The target is a VOC domain-containing protein, or possibly one domain of it.

Target sequence: MREVPVGSIHHLEIWVPFLERAREEWGWLLGELGYEPFQEWPTGCSWKLNGTYVVVEQTDAITGTSHRRTDPGVNHVAFHAGTRENVDRIRALGADAGWYEMFESKYPHAGGPDHYAAYLLNTDSYEVELVAE

Starting nanobody, numbered sequentially along the chain: QVQLQESGGGLVQPGGSLRLSCTASESVENLFIMGWYRQISGKERELVARIILSDGFKDYSDSVKGRFTITRDNTKNTVYLQMNSLKRGDTAVYYCNAKYATRTTRSEIWGQGTQVTVSS

Folding the sequences together gives this model.
């Protein structure tokens, strides 16, 4: 089927304090998840996978220097990461790309015994969860 | 260049307590994670506890949860590890770790290590 399901996420927009650092970190992660570069403009860029794209932008309206996961708002974003082997692989490489593991002692079942996932935090304190099939 | 100064180790009996401290030199604004790892003799270094400085989230290994507490000093670049109910298996060299980032760089800094020995 080529139709995008009604109610699927069309895009996610992420505001960052330092575009070039965030471009490197998000570009690496999304690239490992199969996203490809999509748009680029002076204050931002995006990556697309099928019908969904992710935007990283440093806007003039931004007022902080770090995301606050524990404020009301977004705690984290979870991605389908494919096989357990692929989750293991991305987890192992993440620190070199600015994605530091949370809940290291509980890997791969920090989310429960039937859930296989890695939880990673970048330098802007955005948390992502990489979930195995 | 950020440096870490550790203190507070020593010899303690099982069931006892110790408090470790770690102070980062001069560069406060760029630190985003600080914490403690330990190396038990014959094993690889492992996470003990860490704190995300922007929001105060704390991450503990299962082996120390409920017994150890990481805190920070709001007026200084210092984190503390309060170690209660110490066991012989907690004997290790404890290393402070800090992660910092500027607009253009990311870096990881390790302390020199502090021996903790739990022995009767």
């Amino acid at each position: 089927m080529r139709e995008v399901p009604v109610g699927s996420i069309h895009h996610l927009e992420i505001w960052v304090p330092f575009l070039e650092r965030a471009r490197e970190e998000w570009g690496w992660l999304l690239g490992e998840l199969g996203y490809e570069p999509f748009q680029e403009w002076p204050t931002g860029c995006s990556w697309k996978l099928n019908g969904t794209y992710v935007v990283v932008e440093q806007t003039d309206a931004i007022t902080g220097t770090s995301h606050r996961r524990t404020d009301p708002g977004v705690n984290h974003v979870a991605f389908h990461a494919g096989t357990r082997e692929n989750v293991d692989r991305i987890r192992a490489l993440g620190a070199d790309a600015g994605w530091y593991e949370m809940f290291e002692s509980k890997y791969p079942h920090a989310g429960g015994p039937d859930h296989y996932a890695a939880y990673l935090l970048n330098t802007d304190s955005y948390e992502v969860e990489l979930v195995a099939e | 260049q950020v440096q870490l100064q550790e203190s507070g180790g020593g010899l303690v009996q099982p069931g006892g307590s110790l408090r470790l401290s770690c102070t980062a030199s001069e560069s406060v604004e760029n630190l985003f994670i600080m914490g403690w790892y330990r190396q038990i003799s014959g094993k690889e270094r492992e996470l003990v506890a860490r704190i995300i400085l922007s929001d105060g989230f704390k991450d503990y290994s299962d082996s120390v949860k409920g017994r150890f507490t990481i805190t920070r000093d709001n007026t200084k670049n210092t984190v503390y590890l309060q170690m209660n109910s110490l066991k012989r298996g907690d004997t290790a060299v404890y290393y402070c770790n800090a992660k910092y980032a500027t607009r253009t760089t990311r870096s990881e800094i390790w302390g020199q290590g502090t021996q903790v020995t739990v022995s009767s």

All structures and binding effects described here are predicted by computation, and none is an experimental observation.

What happens when the starting nanobody, our template, receives R50→Y, D55→T, A101→R and R103→Q? In CDR2, R50 hydrogen-bonds to the backbone of target E101 and D55 forms a salt bridge with target R69. In CDR3, A101 rests against target R21 and T123, and R103 against target F18. The design ranks far lower, with no reliable binding position. Losing two polar links and placing an arginine beside target R21 could each hurt.

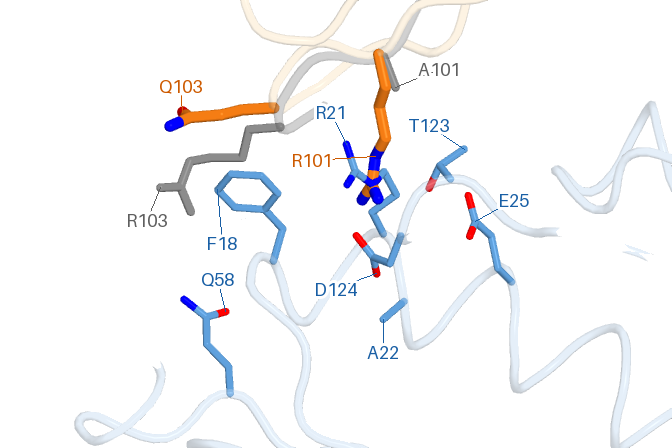
A101→R and R103→Q, overlaid on the earlier pose near target F18, R21 and T123, with old side chains gray, new ones orange and target residues blue. Throughout, dashed lines are the polar contacts of just the one model drawn; the discussion ignores those that don't recur across predictions.

How does the template respond to I33→V with D55→Y? I33, in CDR1, only grazes target L121, while D55 pairs with target R69. This design also ranks far lower and cannot be placed with confidence. Tyrosine adds bulk and removes the charge that complements arginine, probably a greater disturbance than trimming I33.

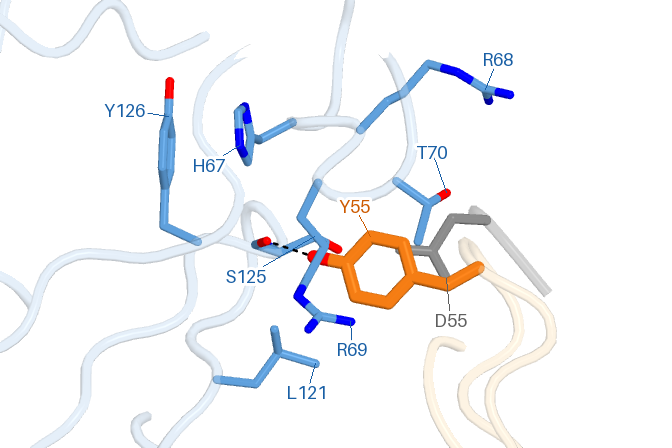
D55→Y near target R69, T70 and S125.

What about two aromatic positions, with F32→N and F57→W? F32 in CDR1 lies against target Y100 and T123, and F57 in CDR2 against target M102 and F103. The ranking falls far below the template's, and no dependable complex emerges. Polar asparagine may suit its patch poorly, or tryptophan may be too large for its own.

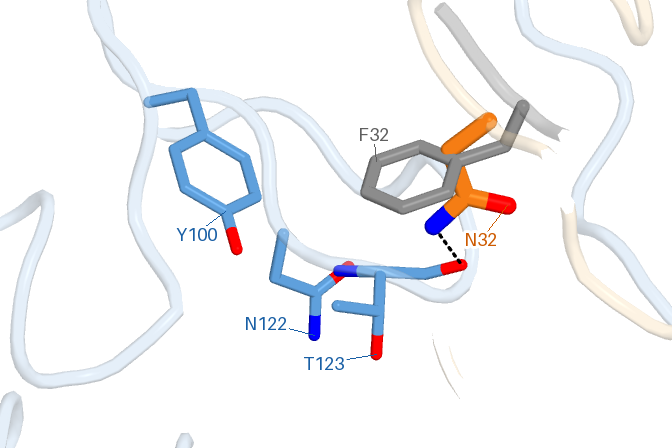
F32→N beside target Y100, N122 and T123.

Suppose those same rings, which cover target Y100, T123, M102 and F103, undergo F32→P and F57→I instead? The design ranks lower. P32 keeps only target Y100, and I57 only target F103. Binder Y37 gains a hydrogen bond to target E104, L47 meets target S105, and D59 moves its hydrogen bond from the backbone of target F103 to that of S105. These gains apparently fail to compensate, perhaps because proline constrains CDR1.

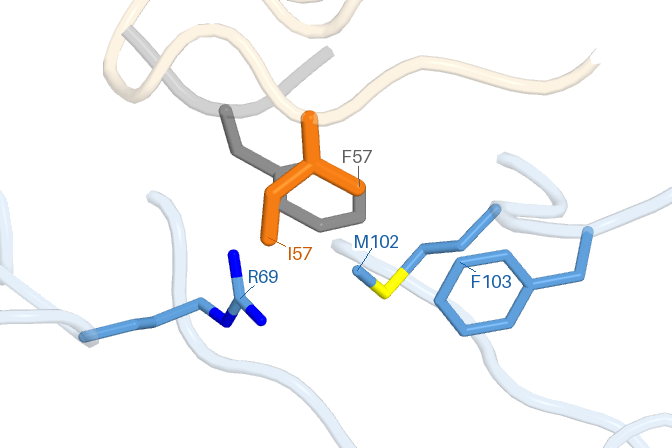
F57→I beside target R69, M102 and F103.

What follows from S54→G and D55→N, neighbors in CDR2? S54 hydrogen-bonds to target S125 and, through its backbone, to target R68, while D55 holds target R69. The design ranks far lower, with its placement uncertain. Asparagine keeps aspartate's shape without its charge, and glycine adds flexibility, so together they may loosen the loop's hold.

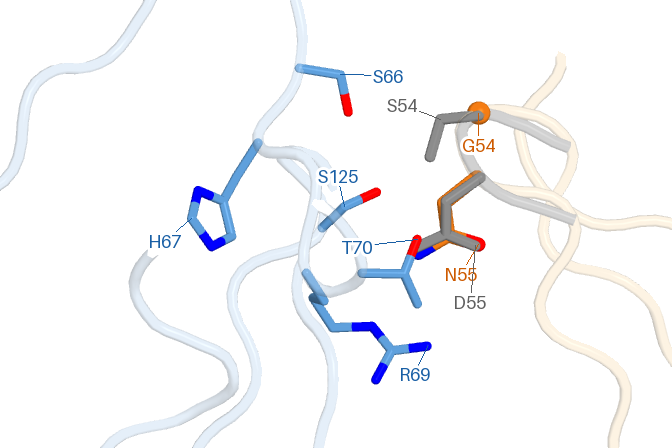
S54→G and D55→N, overlaid on the earlier pose near target H67, R69 and S125.

How do I52→V, S54→A, D55→E and R106→Y fare together? I52 touches target L121, S54 bonds to target R68 and S125, and D55 pairs with target R69. R106, in CDR3, forms salt bridges with target E24 and E25 and lies against G98 and T123. The result ranks far lower and has no trustworthy pose. Keeping a negative charge at 55 is not enough here. Glutamate may be too long, but losing the R106 salt bridges could equally be responsible.

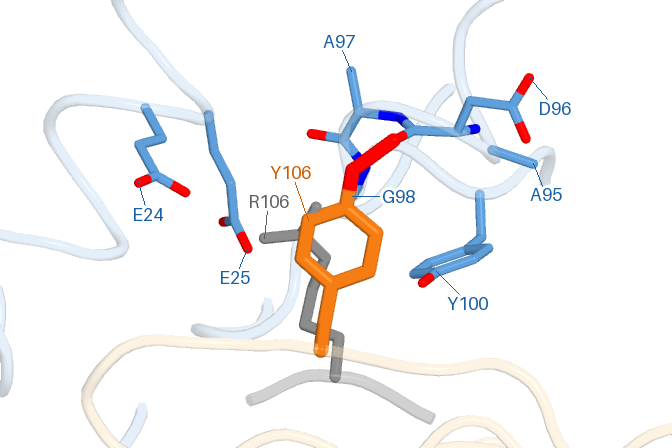
R106→Y near target E24, E25 and G98.

Now what of F32→V, F57→E, R103→E and R106→P? The phenylalanines cover target Y100, T123, M102 and F103, R103 touches target F18, and R106 pairs with target E24 and E25. The design ranks about level with the template, which stays. V32 retains target T123, E57 retains F103, E103 retains F18, and P106 touches only G98. Binder Y37 bonds to target E104, R50 shifts its bond from the backbone of target E101 to that of M102, and D59 loses its bond to target F103. Gains elsewhere may offset the missing salt bridges.

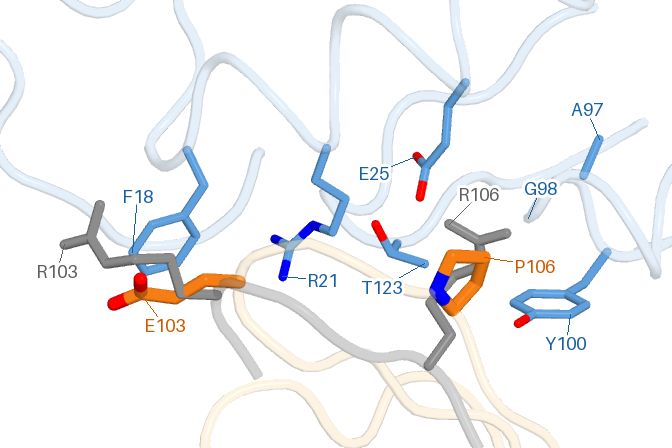
R103→E and R106→P near target F18, E25 and G98.

Where does leucine lead, in I33→L and D55→L? I33 brushes target L121, and D55 makes its salt bridge with target R69. The design ranks far lower, without a credible docking position. Leucine is close to aspartate in size but offers the arginine neither charge nor hydrogen bonds, a plausible cost.

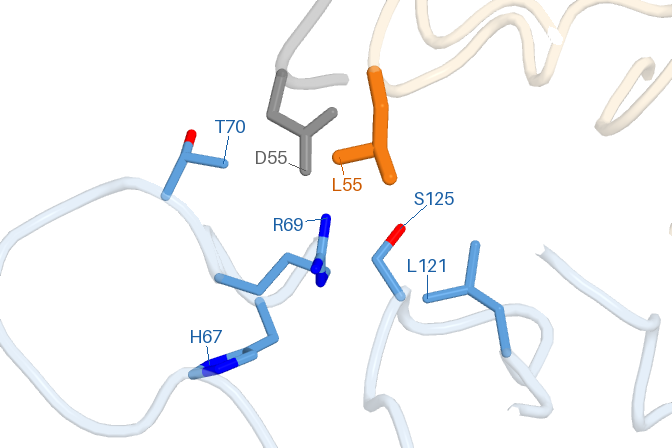
D55→L near target R69, T70 and L121.

And if I52→L accompanies D55→W? I52 sits against target L121, near the pair formed by D55 and target R69. Again the ranking is far lower and the complex unresolved. A large ring replacing the small acid is the likelier cause, although leucine's different branching may contribute.

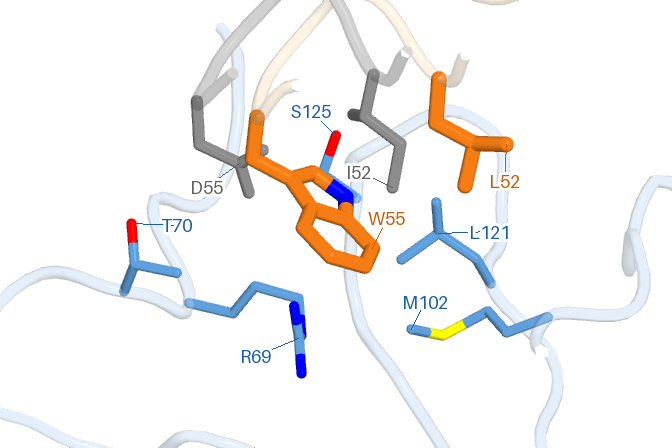
I52→L and D55→W near target R69, T70 and L121.

What does F32→I do alongside F57→E? The outgoing rings contact target Y100 and T123, and target M102 and F103, respectively. This design ranks higher and becomes the template. I32 rests on target T123 and E57 on target F103. Binder R50 again switches from target E101 to M102, both touching it and bonding to its backbone, while Y37 gains target E104 and D59 loses its bond to target F103. Both designs carrying E57 show this rearrangement, so glutamate may permit a better fit, but neither substitution is tested alone.

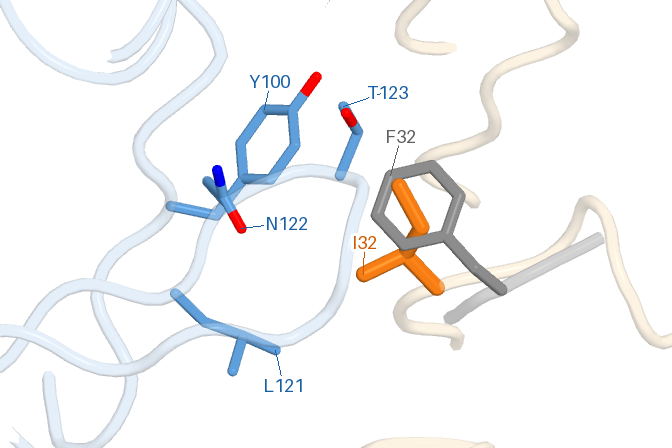
F32→I beside target Y100, L121 and T123.

On this template, what comes of I32→T and D55→W? I32 contacts target T123, and D55 pairs with target R69 while touching T70. The design ranks far lower, and its binding position is undetermined. Both designs with W55 behave this way despite different accompanying substitutions, which casts suspicion on the tryptophan.

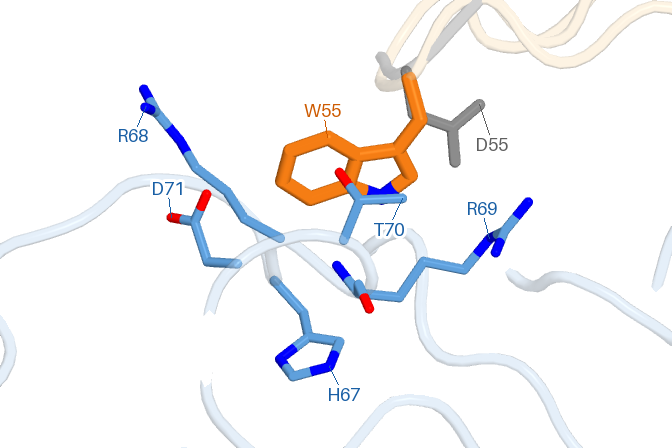
D55→W, overlaid on the earlier pose near target R68, R69 and T70.

What is the effect of K58→T with R103→A? K58, in CDR2, has no persistent contact, and R103 leans on target F18. The design ranks higher, so both substitutions pass into the template. A103 still reaches target F18, and T58 just grazes target F103. Binder R106 gains a hydrogen bond to the backbone of target D96, while Y37 loses its bond to target E104. A methyl group seems sufficient beside F18, and removing positive charge near target R21 may help.

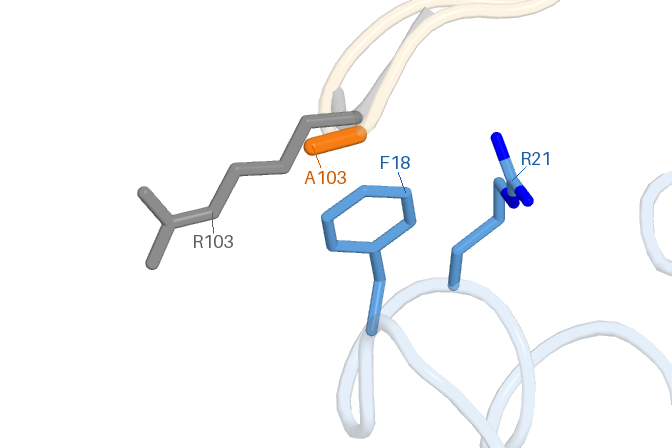
R103→A beside target F18 and R21.

Consider I32→V, E57→F, T105→S and R106→Y: where do they place the design? I32 touches target T123, E57 now pairs with target R69 and touches F103, and T105 in CDR3 has no lasting contact. R106 bridges to target E24 and E25 and bonds to the backbone of D96. The design ranks far lower. Yet V32 reaches target Y100 and T123, F57 lies against target R69, M102 and F103, and Y106 hydrogen-bonds to target E25 and spreads over D96 through G98. S105 stays out of contact. The added packing probably cannot replace the salt bridges lost at 57 and 106.

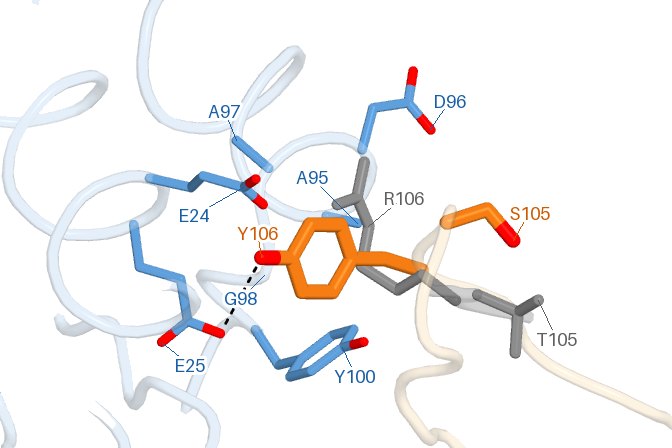
R106→Y and T105→S, with the old binder overlaid on the new pose, near target E24, E25 and D96.

What if an acid moves along CDR2, through D55→N and T58→D? D55 engages target R69 and T70, while T58 lightly touches target F103. The design ranks lower. N55 hydrogen-bonds to target T70 but has no salt bridge, and D58 finds no steady partner. Binder E57 loses target F103, though Y37 regains target E104. The charge appears useful where it can reach R69.

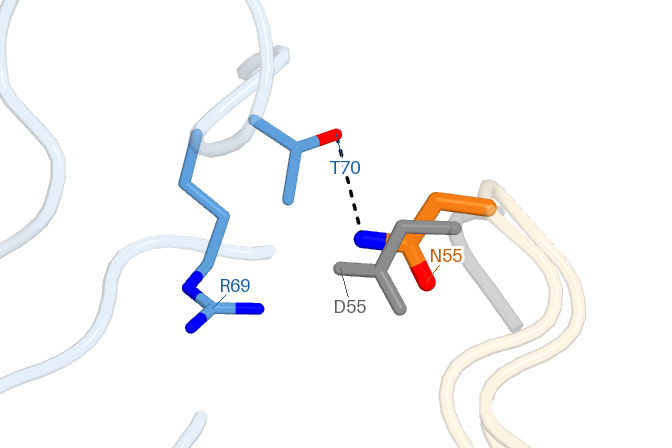
D55→N beside target R69 and T70.

How about M34→V, L53→M, S54→V and E108→D? M34 in CDR1, L53 in CDR2 and E108 in CDR3 make no sustained contact, and S54 by now only brushes target S125. The design ranks higher and replaces the template. V54 lightly touches target S66, H67, R68 and S125, while the other three remain out of contact. Binder Y37 bonds to target E104, and the Y60 backbone to target K106. Binder I33, I52 and E57 lose contact with target Y100, M102 and F103, respectively. The loops may settle differently, but the contacts do not clearly explain the gain.

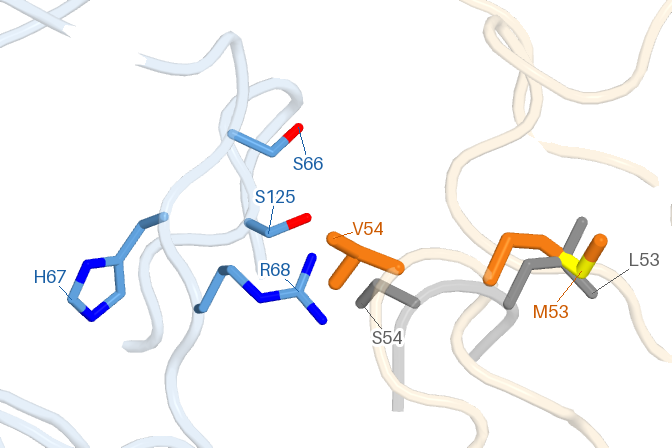
L53→M and S54→V near target S66, H67, R68 and S125.

That design is the best overall, ranking far higher than the start, with a confidently predicted interface. It carries F32→I, M34→V, L53→M, S54→V, F57→E, K58→T, R103→A and E108→D.

Final sequence: QVQLQESGGGLVQPGGSLRLSCTASESVENLIIVGWYRQISGKERELVARIIMVDGETDYSDSVKGRFTITRDNTKNTVYLQMNSLKRGDTAVYYCNAKYATATTRSDIWGQGTQVTVSS

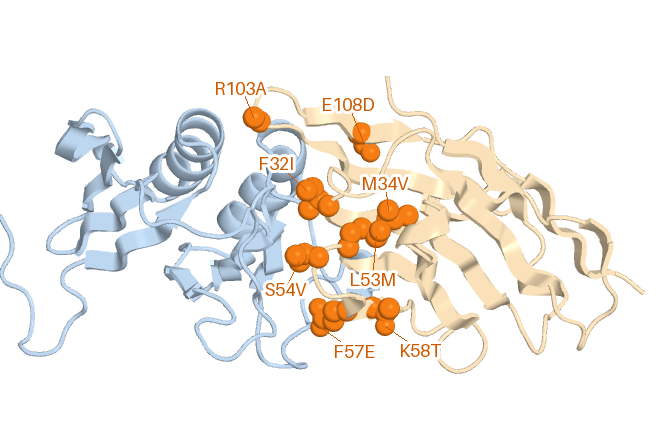
The whole final complex, with the target pale blue, the binder pale orange and side chains that differ from the start as orange spheres.

So what does this target want? The predictions favor complementary charges in two places: binder D55 and E57 facing target R69, and binder R106 facing target E24 and E25. Every design replacing D55 ranks lower, usually far lower, though each also contains other substitutions. The case for R106 is weaker, since one design with proline there holds level.

They also favor modest nonpolar side chains, with binder I32 and A101 on target T123, I33 and I52 on target L121, and A103 on target F18. Hydrogen bonds run from binder R50 to the backbone of target M102, from Y37 to target E104, and from the backbones of Y60 and T102 to target K106 and R21. Binder D59 adds a salt bridge to target K106.

For predicted binding, avoid neutral or bulky residues at 55, be wary of polar ones at 32, and do not trade the charges at 57 and 106 for aromatic rings merely because rings touch more of the target.